The target was the HTH gntR-type domain-containing protein from Actinomyces graevenitzii.

Target sequence: MRIDDTRPIWIQLAEIFRARITDGTWKPGQKIPSVRDLAIEASTNPNTVQRALAALDEEGLTVPKRTAGRFVATNDVALHALRKANAQAAADAYISACRALGVEREQAHSLIDERWDADT

Starting nanobody, numbered sequentially along the chain: QVQLQESGGGLVQAGGSLRLSCAVSGSILRKYTMGWYRQAPGKQREFVASIDVSGDTFYRDSVKGRFTISRDNAKNTVYLQMNSLKPEDTAVYYCNADPPPGADTPTGSQYWGQGTQVTVSS

Co-folded model of the target and the binder:
């Protein structure tokens, strides 16, 4: 897990945890590691991990269960919304970079098809 | 304005002890999780120890049993007692203040000191 000092640690952790949910590392209904285990993994204090997880709870991506731990939500509405928002943000970043380089819409679209299957 | 100022660093032989202090300005000591991080040259800043508002402590595994974090609310100071020091403990040590979950200012409220150098010679 890689954390830098240019942004609040809890924000970076929340991004990492969201990515684990969207890429399937943490599956719907799965018990996620404890706050203490995550603090060790992230090399940070448990308070910072709790802030990140509280954000995921508020977004509907995780559900705390008092004595059983915290689980990835089984309701896929929040997960689909997150994936769509992430894909849209990635598309916006790509379009912005293309415009800065003078790449036209047709070329930008063709590059997506060219690259889609080229990588490992 | 919150300011964190570390002191107590220096040069010490392996097996020795140092006590770091973090003077906290402002009224945040009882409200924030206080902690220590360290950074060796060319490495990422890493967590060392923390103490929350309830007084519960948490330590990096490599320092458990050797380091003790504490606070003195009357003196507005956080301490790190470092015993049985090893050359791998050599780093700049930073004091940190982190608000608890659900605090009013979640994005901009984290505070760092300027750091104090600890050097452990073999």

All structures and outcomes here came from computed predictions of the interface, not from measurements.

## Trial 1: F58W

The starting nanobody was the first template. Its Phe58, in CDR2, rested against the target's Arg36, Ala39 and Pro46. The F58W variant was predicted to be far less able to bind the target. No reliable placement emerged, so there were no new contacts to inspect. The larger indole ring may have fitted poorly where a phenyl ring had sat.

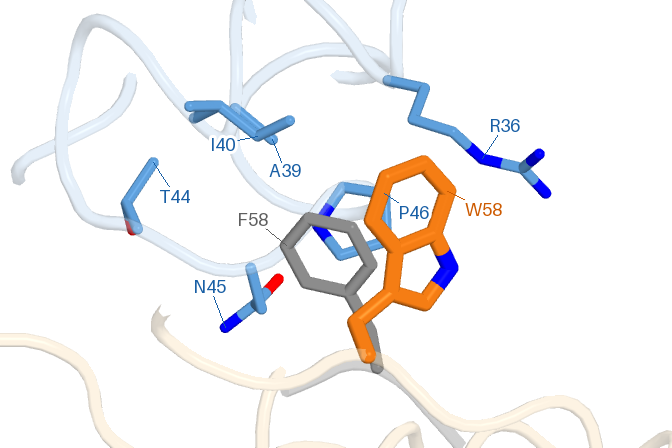
F58W near target Arg36, Ala39 and Pro46, with the old side chain in gray, the new one in orange and target residues in blue. Only one of the repeated predictions is pictured each time, with dashes for its possible hydrogen bonds; the discussion ignores those that don't recur across predictions.

## Trial 2: T33K+F58Y

The binder's Thr33, in CDR1, touched target Asn47, while its Phe58 lay against target Arg36, Ala39 and Pro46. With T33K+F58Y introduced, predicted affinity fell sharply, and the binding arrangement became uncertain. A long, positive lysine and an added ring hydroxyl were both plausible causes, and this trial could not separate them.

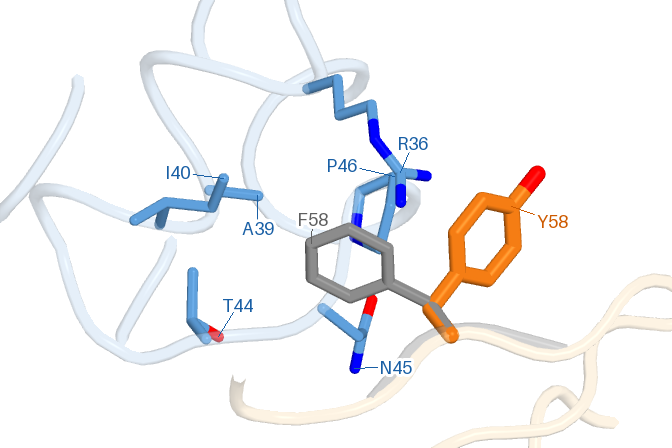
F58Y laid onto the template's pose, near target Arg36, Ala39 and Pro46.

## Trial 3: D98S+P106Y

In CDR3, binder Asp98 hydrogen-bonded to target Asn47 and Thr48 and formed a salt bridge with target Arg51. Binder Pro106 had no lasting contact. The predicted affinity class for D98S+P106Y was severely compromised, and the complex could not be modelled with confidence. Serine is short and uncharged, so loss of the salt bridge was a likely cause, although neither change was tested alone.

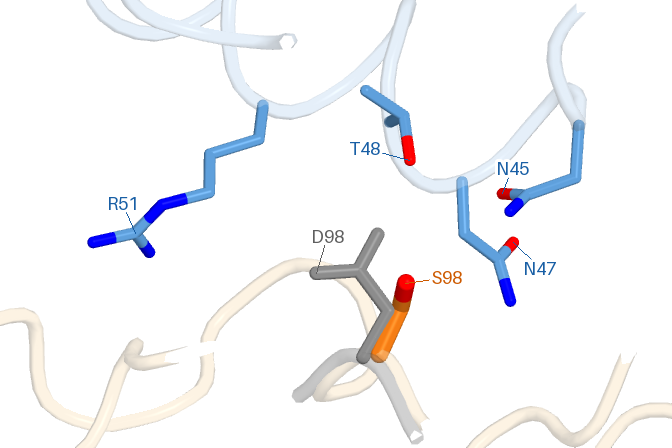
D98S beside target Asn47, Thr48 and Arg51.

## Trial 4: S50Y

The binder's small Ser50, in CDR2, sat against target Asn45. According to the model, S50Y likely diminished binding greatly. The nanobody found no dependable position on the target, perhaps because a tyrosine ring needed more room than this close approach allowed.

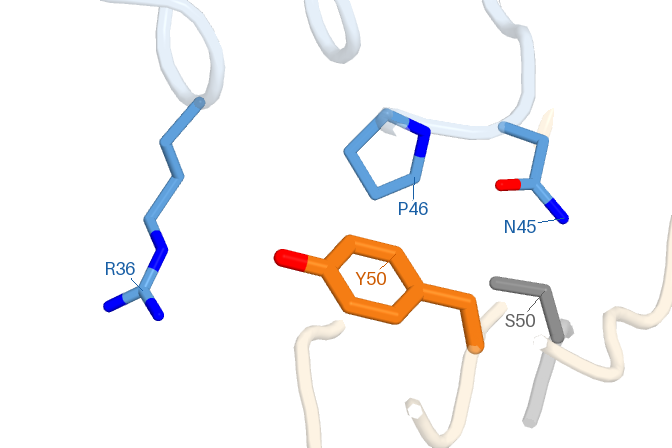
S50Y near target Arg36, Asn45 and Pro46.

## Trial 5: F58L

This change put leucine in place of binder Phe58, the ring that met target Arg36, Ala39 and Pro46. With F58L, the modelled complex seemed much more loosely bound, and its geometry was unresolved. Leucine is hydrophobic but branched rather than flat, which suggested that shape mattered here as well as nonpolar character.

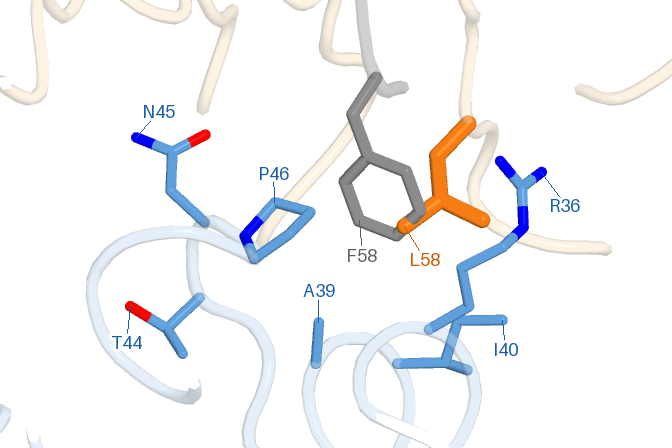
F58L near target Arg36, Ala39 and Pro46.

## Trial 6: F58Y

Here tyrosine replaced binder Phe58, the partner of target Arg36, Ala39 and Pro46, with no accompanying change. The F58Y variant was expected to bind far less well, and no trustworthy complex was obtained. The extra hydroxyl may have been crowded or left without a hydrogen-bond partner. F58Y was thus enough to account for the second trial's result, leaving the effect of T33K unknown.

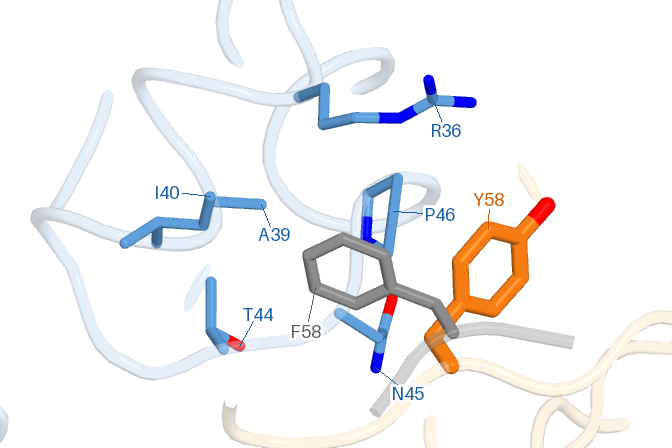
F58Y near target Arg36, Ala39 and Pro46.

## Trial 7: P100R

Binder Pro100, the middle of three consecutive CDR3 prolines, only grazed target Asn47 and Arg51. With P100R introduced, computed affinity dropped steeply, and the model could not settle on a placement. Such faint contacts did not explain the loss. The proline may have held the loop in shape, or the new positive charge may have been repelled by target Arg51.

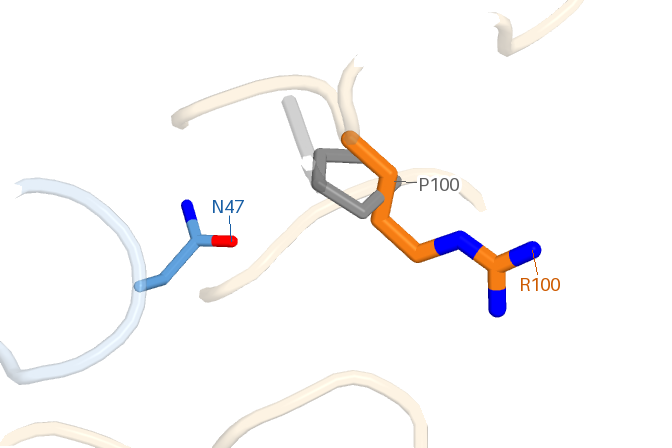
P100R laid onto the template's pose, beside target Asn47.

## Trial 8: P99Y+P106W

Binder Pro99 hydrogen-bonded through its backbone to target Asn47 and leaned on target Arg51, whereas binder Pro106 had no regular partner. The predicted affinity class for P99Y+P106W was compromised, with no convincing bound arrangement. Exchanging two prolines for large aromatics could have loosened CDR3 or crowded the interface, but neither change could be singled out.

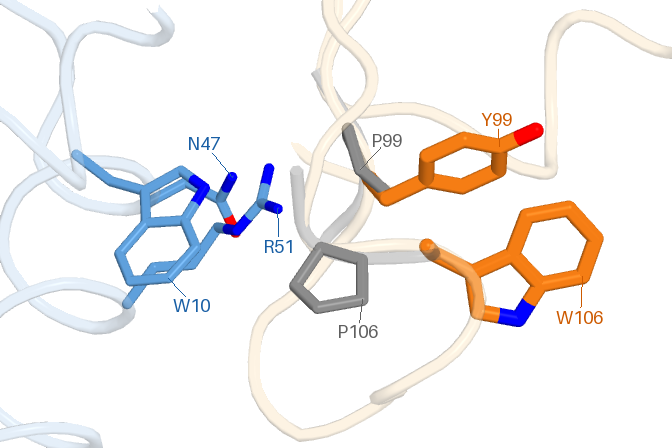
P99Y+P106W with target Trp10, Asn47 and Arg51.

## Trial 9: F58P

Proline replaced the binder's Phe58, whose ring covered target Arg36, Ala39 and Pro46. The model indicated that F58P likely weakened binding severely, and it gave no credible docking. Proline lacks the ring's reach and can distort a strand. Together with the tryptophan, tyrosine and leucine results, this suggested a site closely matched to phenylalanine.

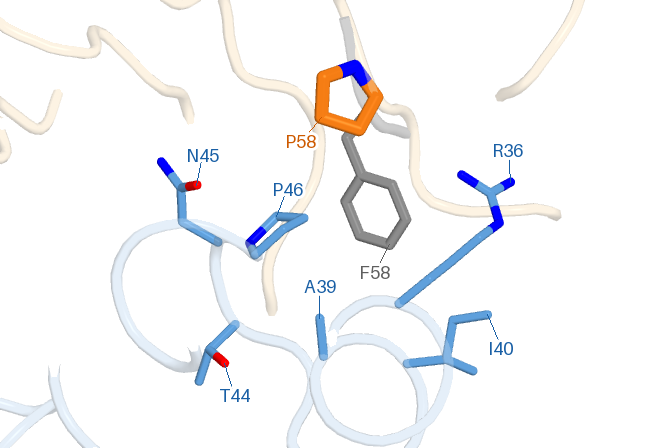
F58P near target Arg36, Ala39 and Pro46.

## Trial 10: D98E

This change added one methylene group to binder Asp98, which bonded to target Asn47, Thr48 and Arg51. With D98E, the predicted complex seemed more tightly bound, and the variant became the template.

Glu98 kept the hydrogen bonds and salt bridge and also packed against target Thr48 and Arg51. Binder Thr33 gained a hydrogen bond to target Asn47, and binder Tyr37 gained one to the backbone of target Asn45, although binder Ser50 lost its packing there. The longer side chain probably delivered the same charge with a better fit.

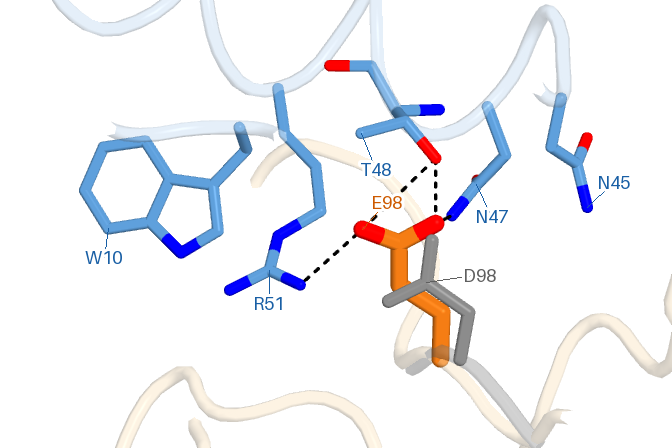
D98E beside target Asn47, Thr48 and Arg51.

## Trial 11: P99S

In the new template, binder Pro99 still made a backbone hydrogen bond to target Asn47 and lay against target Arg51. The P99S variant was predicted to be less able to bind.

Ser99 made backbone hydrogen bonds to both residues, but the packing disappeared. Binder Glu98 lost its hydrogen bond to target Asn47 and its packing on target Arg51, and binder Gly108 lost a backbone bond to that arginine. Proline's rigidity may have organized these neighbors, which would also fit the earlier result for the pair containing P99Y.

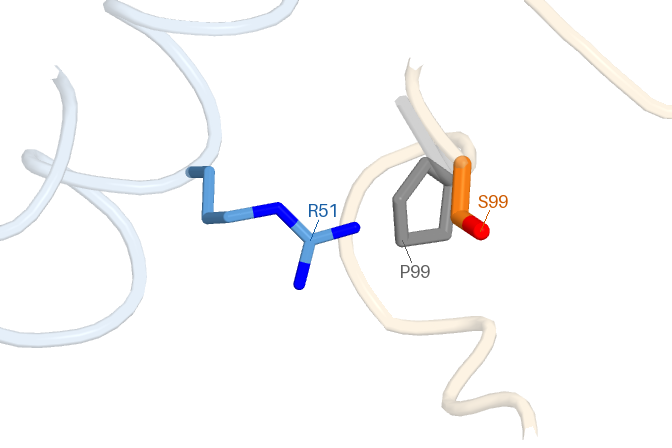
P99S beside target Arg51.

## Trial 12: Q110D

Binder Gln110, late in CDR3, touched target Ile9 and hydrogen-bonded to its backbone. With Q110D introduced, predicted affinity rose, and the change joined D98E in the template.

Asp110 gave up target Ile9 and formed a salt bridge with target Arg51. Binder Gln39 gained a hydrogen bond to target Asp5, while binder Thr33 lost its bond to target Asn47 and binder Glu98 its packing on target Arg51. An arginine can engage two carboxylates, and this second charge pairing probably outweighed the losses.

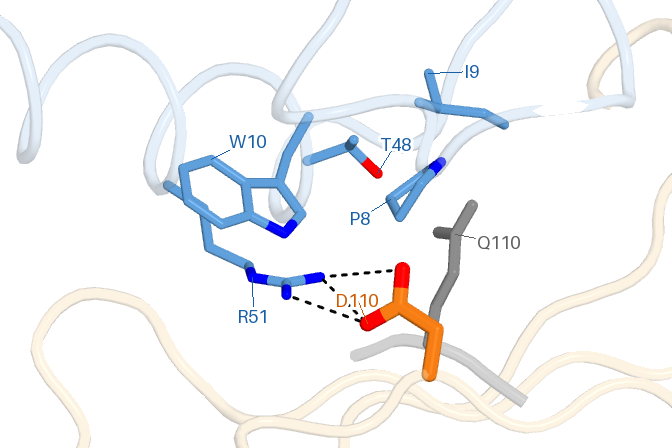
Q110D near target Ile9, Trp10 and Arg51.

## Trial 13: T33A+P106Y

Binder Thr33 touched target Asn47, and binder Pro106 still had no consistent contact. The predicted affinity class for T33A+P106Y was improved, and both changes entered the template.

Ala33 kept the contact with target Asn47. Tyr106 spread across target Trp10, Arg51, Ala54, Ala55 and Glu58, hydrogen-bonding to Glu58 and, through its backbone, to Arg51. Binder Tyr37 and Ser50 gained hydrogen bonds to target Thr44 and Asn45 respectively, while the bond from binder Gln39 to target Asp5 disappeared.

Tyrosine suited a largely nonpolar patch with an acidic edge, making it the likelier contributor, though neither change was isolated. Its accommodation here also pointed toward D98S as the difficulty in the third trial, albeit on a different template.

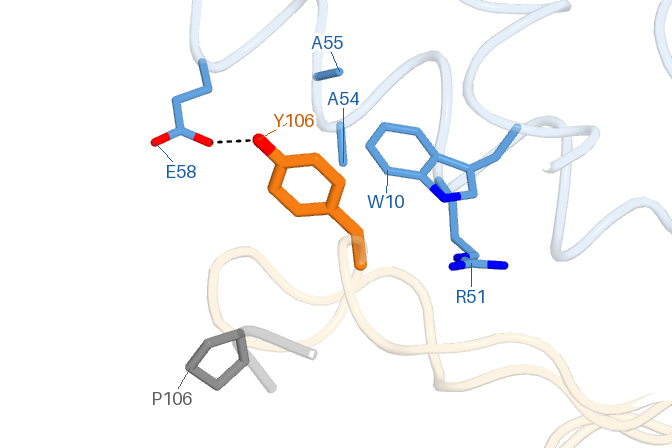
P106Y, with the old binder laid onto the new pose, near target Trp10, Arg51, Ala54, Ala55 and Glu58.

## Trial 14: D104L

Binder Asp104, in CDR3, made no persistent contact with the target. By the model's account, D104L likely had little effect on binding, and the template was retained. Leu104 found no partner either, so the position probably lay too far from the target for its chemistry to matter.

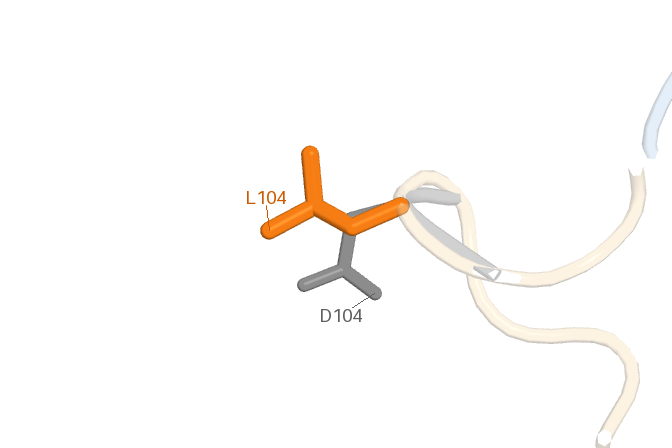
D104L, with no target residue close enough to be drawn.

## Trial 15: G108L

Binder Gly108, also in CDR3, hydrogen-bonded through its backbone to target Arg51. With G108L, the modelled complex seemed about as tightly bound, so the template stayed the same.

Leu108 made no stable contact. Hydrogen bonds from binder Tyr37, Ser50 and Tyr106 to target Thr44, Asn45 and Arg51, respectively, were lost. However, binder Thr105 now touched target Trp10 and Arg51 and hydrogen-bonded to the latter. The loop apparently traded one set of contacts for another of similar worth.

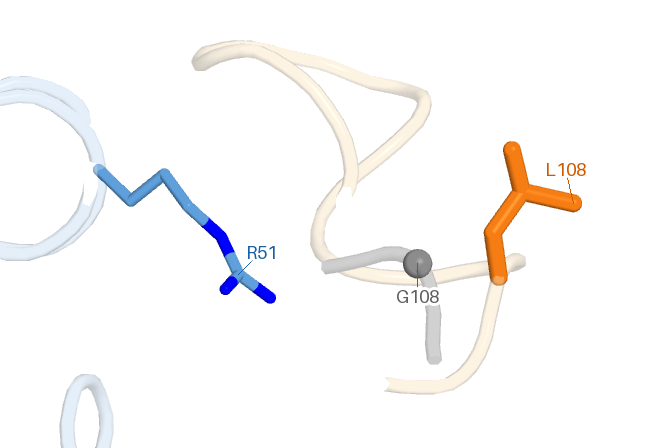
G108L near target Arg51.

## Trial 16: E98R+T107D

Binder Glu98 hydrogen-bonded to target Asn47 and Thr48, packed against Thr48 and paired with target Arg51. Binder Thr107 touched target Trp10. The E98R+T107D variant was expected to bind far less well, and its placement was too uncertain to read contacts from. Reversing the charge next to target Arg51 was the obvious suspect, although an acid beside the target's tryptophan could also have contributed.

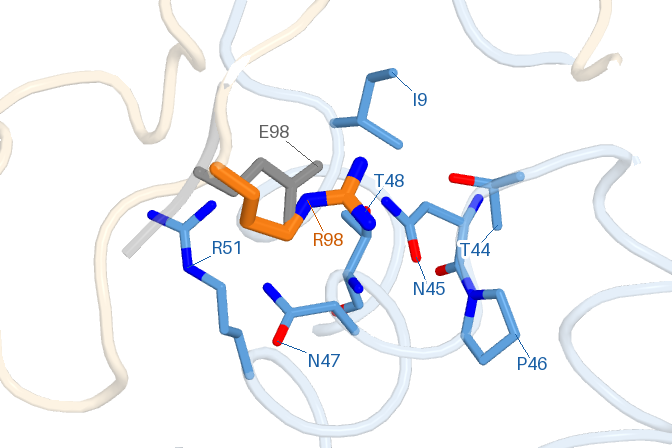
E98R laid onto the template's pose, near target Asn47, Thr48 and Arg51.

## Trial 17: T107N

This change exchanged binder Thr107, which rested on target Trp10, for another small polar residue. With T107N introduced, predicted affinity held roughly steady, and the change was not carried forward. Asn107 kept the same contact, suggesting that it did not depend on threonine's particular shape.

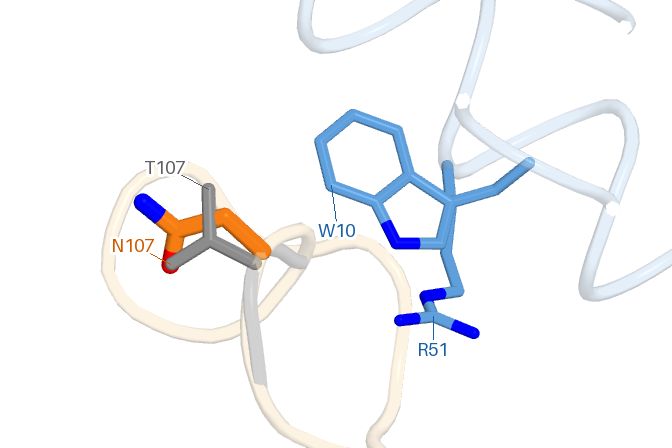
T107N near target Trp10 and Arg51.

## Trial 18: E98L

Leucine replaced binder Glu98, which hydrogen-bonded to target Asn47 and Thr48 and formed a salt bridge with target Arg51. The predicted affinity class for E98L was severely compromised.

Leu98 touched all three residues but made none of the polar bonds. Binder Pro99 lost its packing on target Arg51 and shifted its backbone bond from target Asn47 to that arginine, and binder Ser50 lost its bond to target Asn45. Filling the space was apparently insufficient without a carboxylate, in keeping with the serine and arginine variants.

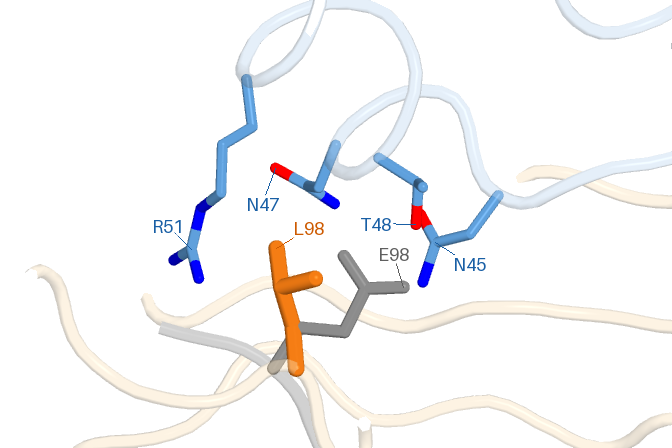
E98L beside target Asn47, Thr48 and Arg51.

## What the predictions favored

The best design carried T33A+D98E+P106Y+Q110D. It had a confidently modelled interface and was predicted to bind far better than the starting nanobody.

Final sequence: QVQLQESGGGLVQAGGSLRLSCAVSGSILRKYAMGWYRQAPGKQREFVASIDVSGDTFYRDSVKGRFTISRDNAKNTVYLQMNSLKPEDTAVYYCNAEPPPGADTYTGSDYWGQGTQVTVSS

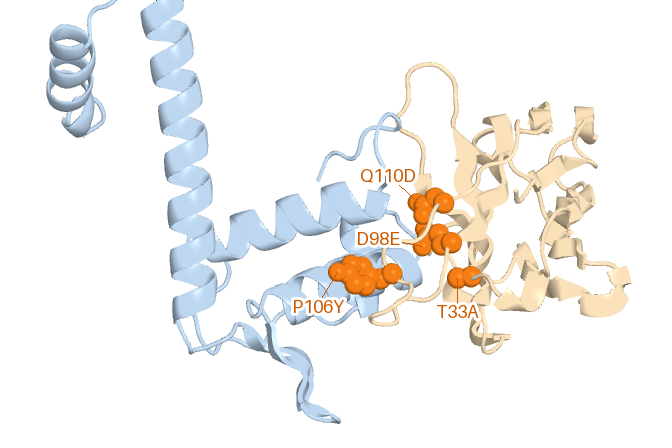
The whole final complex, with the target in pale blue, the binder in pale orange and the changed side chains as orange spheres.

The predictions favored a binder built around target Arg51, with acids at binder positions 98 and 110. At 98, glutamate did better than aspartate while still bonding to target Asn47 and Thr48. They also favored phenylalanine at 58 against target Arg36, Ala39, Ile40 and Pro46, a small residue at 50, and prolines at 99 and 100. Tyrosine at 106, accepted together with alanine at 33, extended the interface toward target Trp10 and Glu58.

The binder's framework supplied further contacts that were never varied. Tyr37 and Phe47 met the target loop from Ser43 to Asn45, Tyr37 and Trp112 covered target Ile9, Gln44 bonded to the backbone of target Ile3, and Arg45 paired with target Asp5.

Binder positions 104, 107 and 108 tolerated the single changes tried without predicted gain. The predictions argued against replacing binder Phe58, adding bulk at 50, putting serine at 99 or arginine at 100, and removing the negative charge at 98.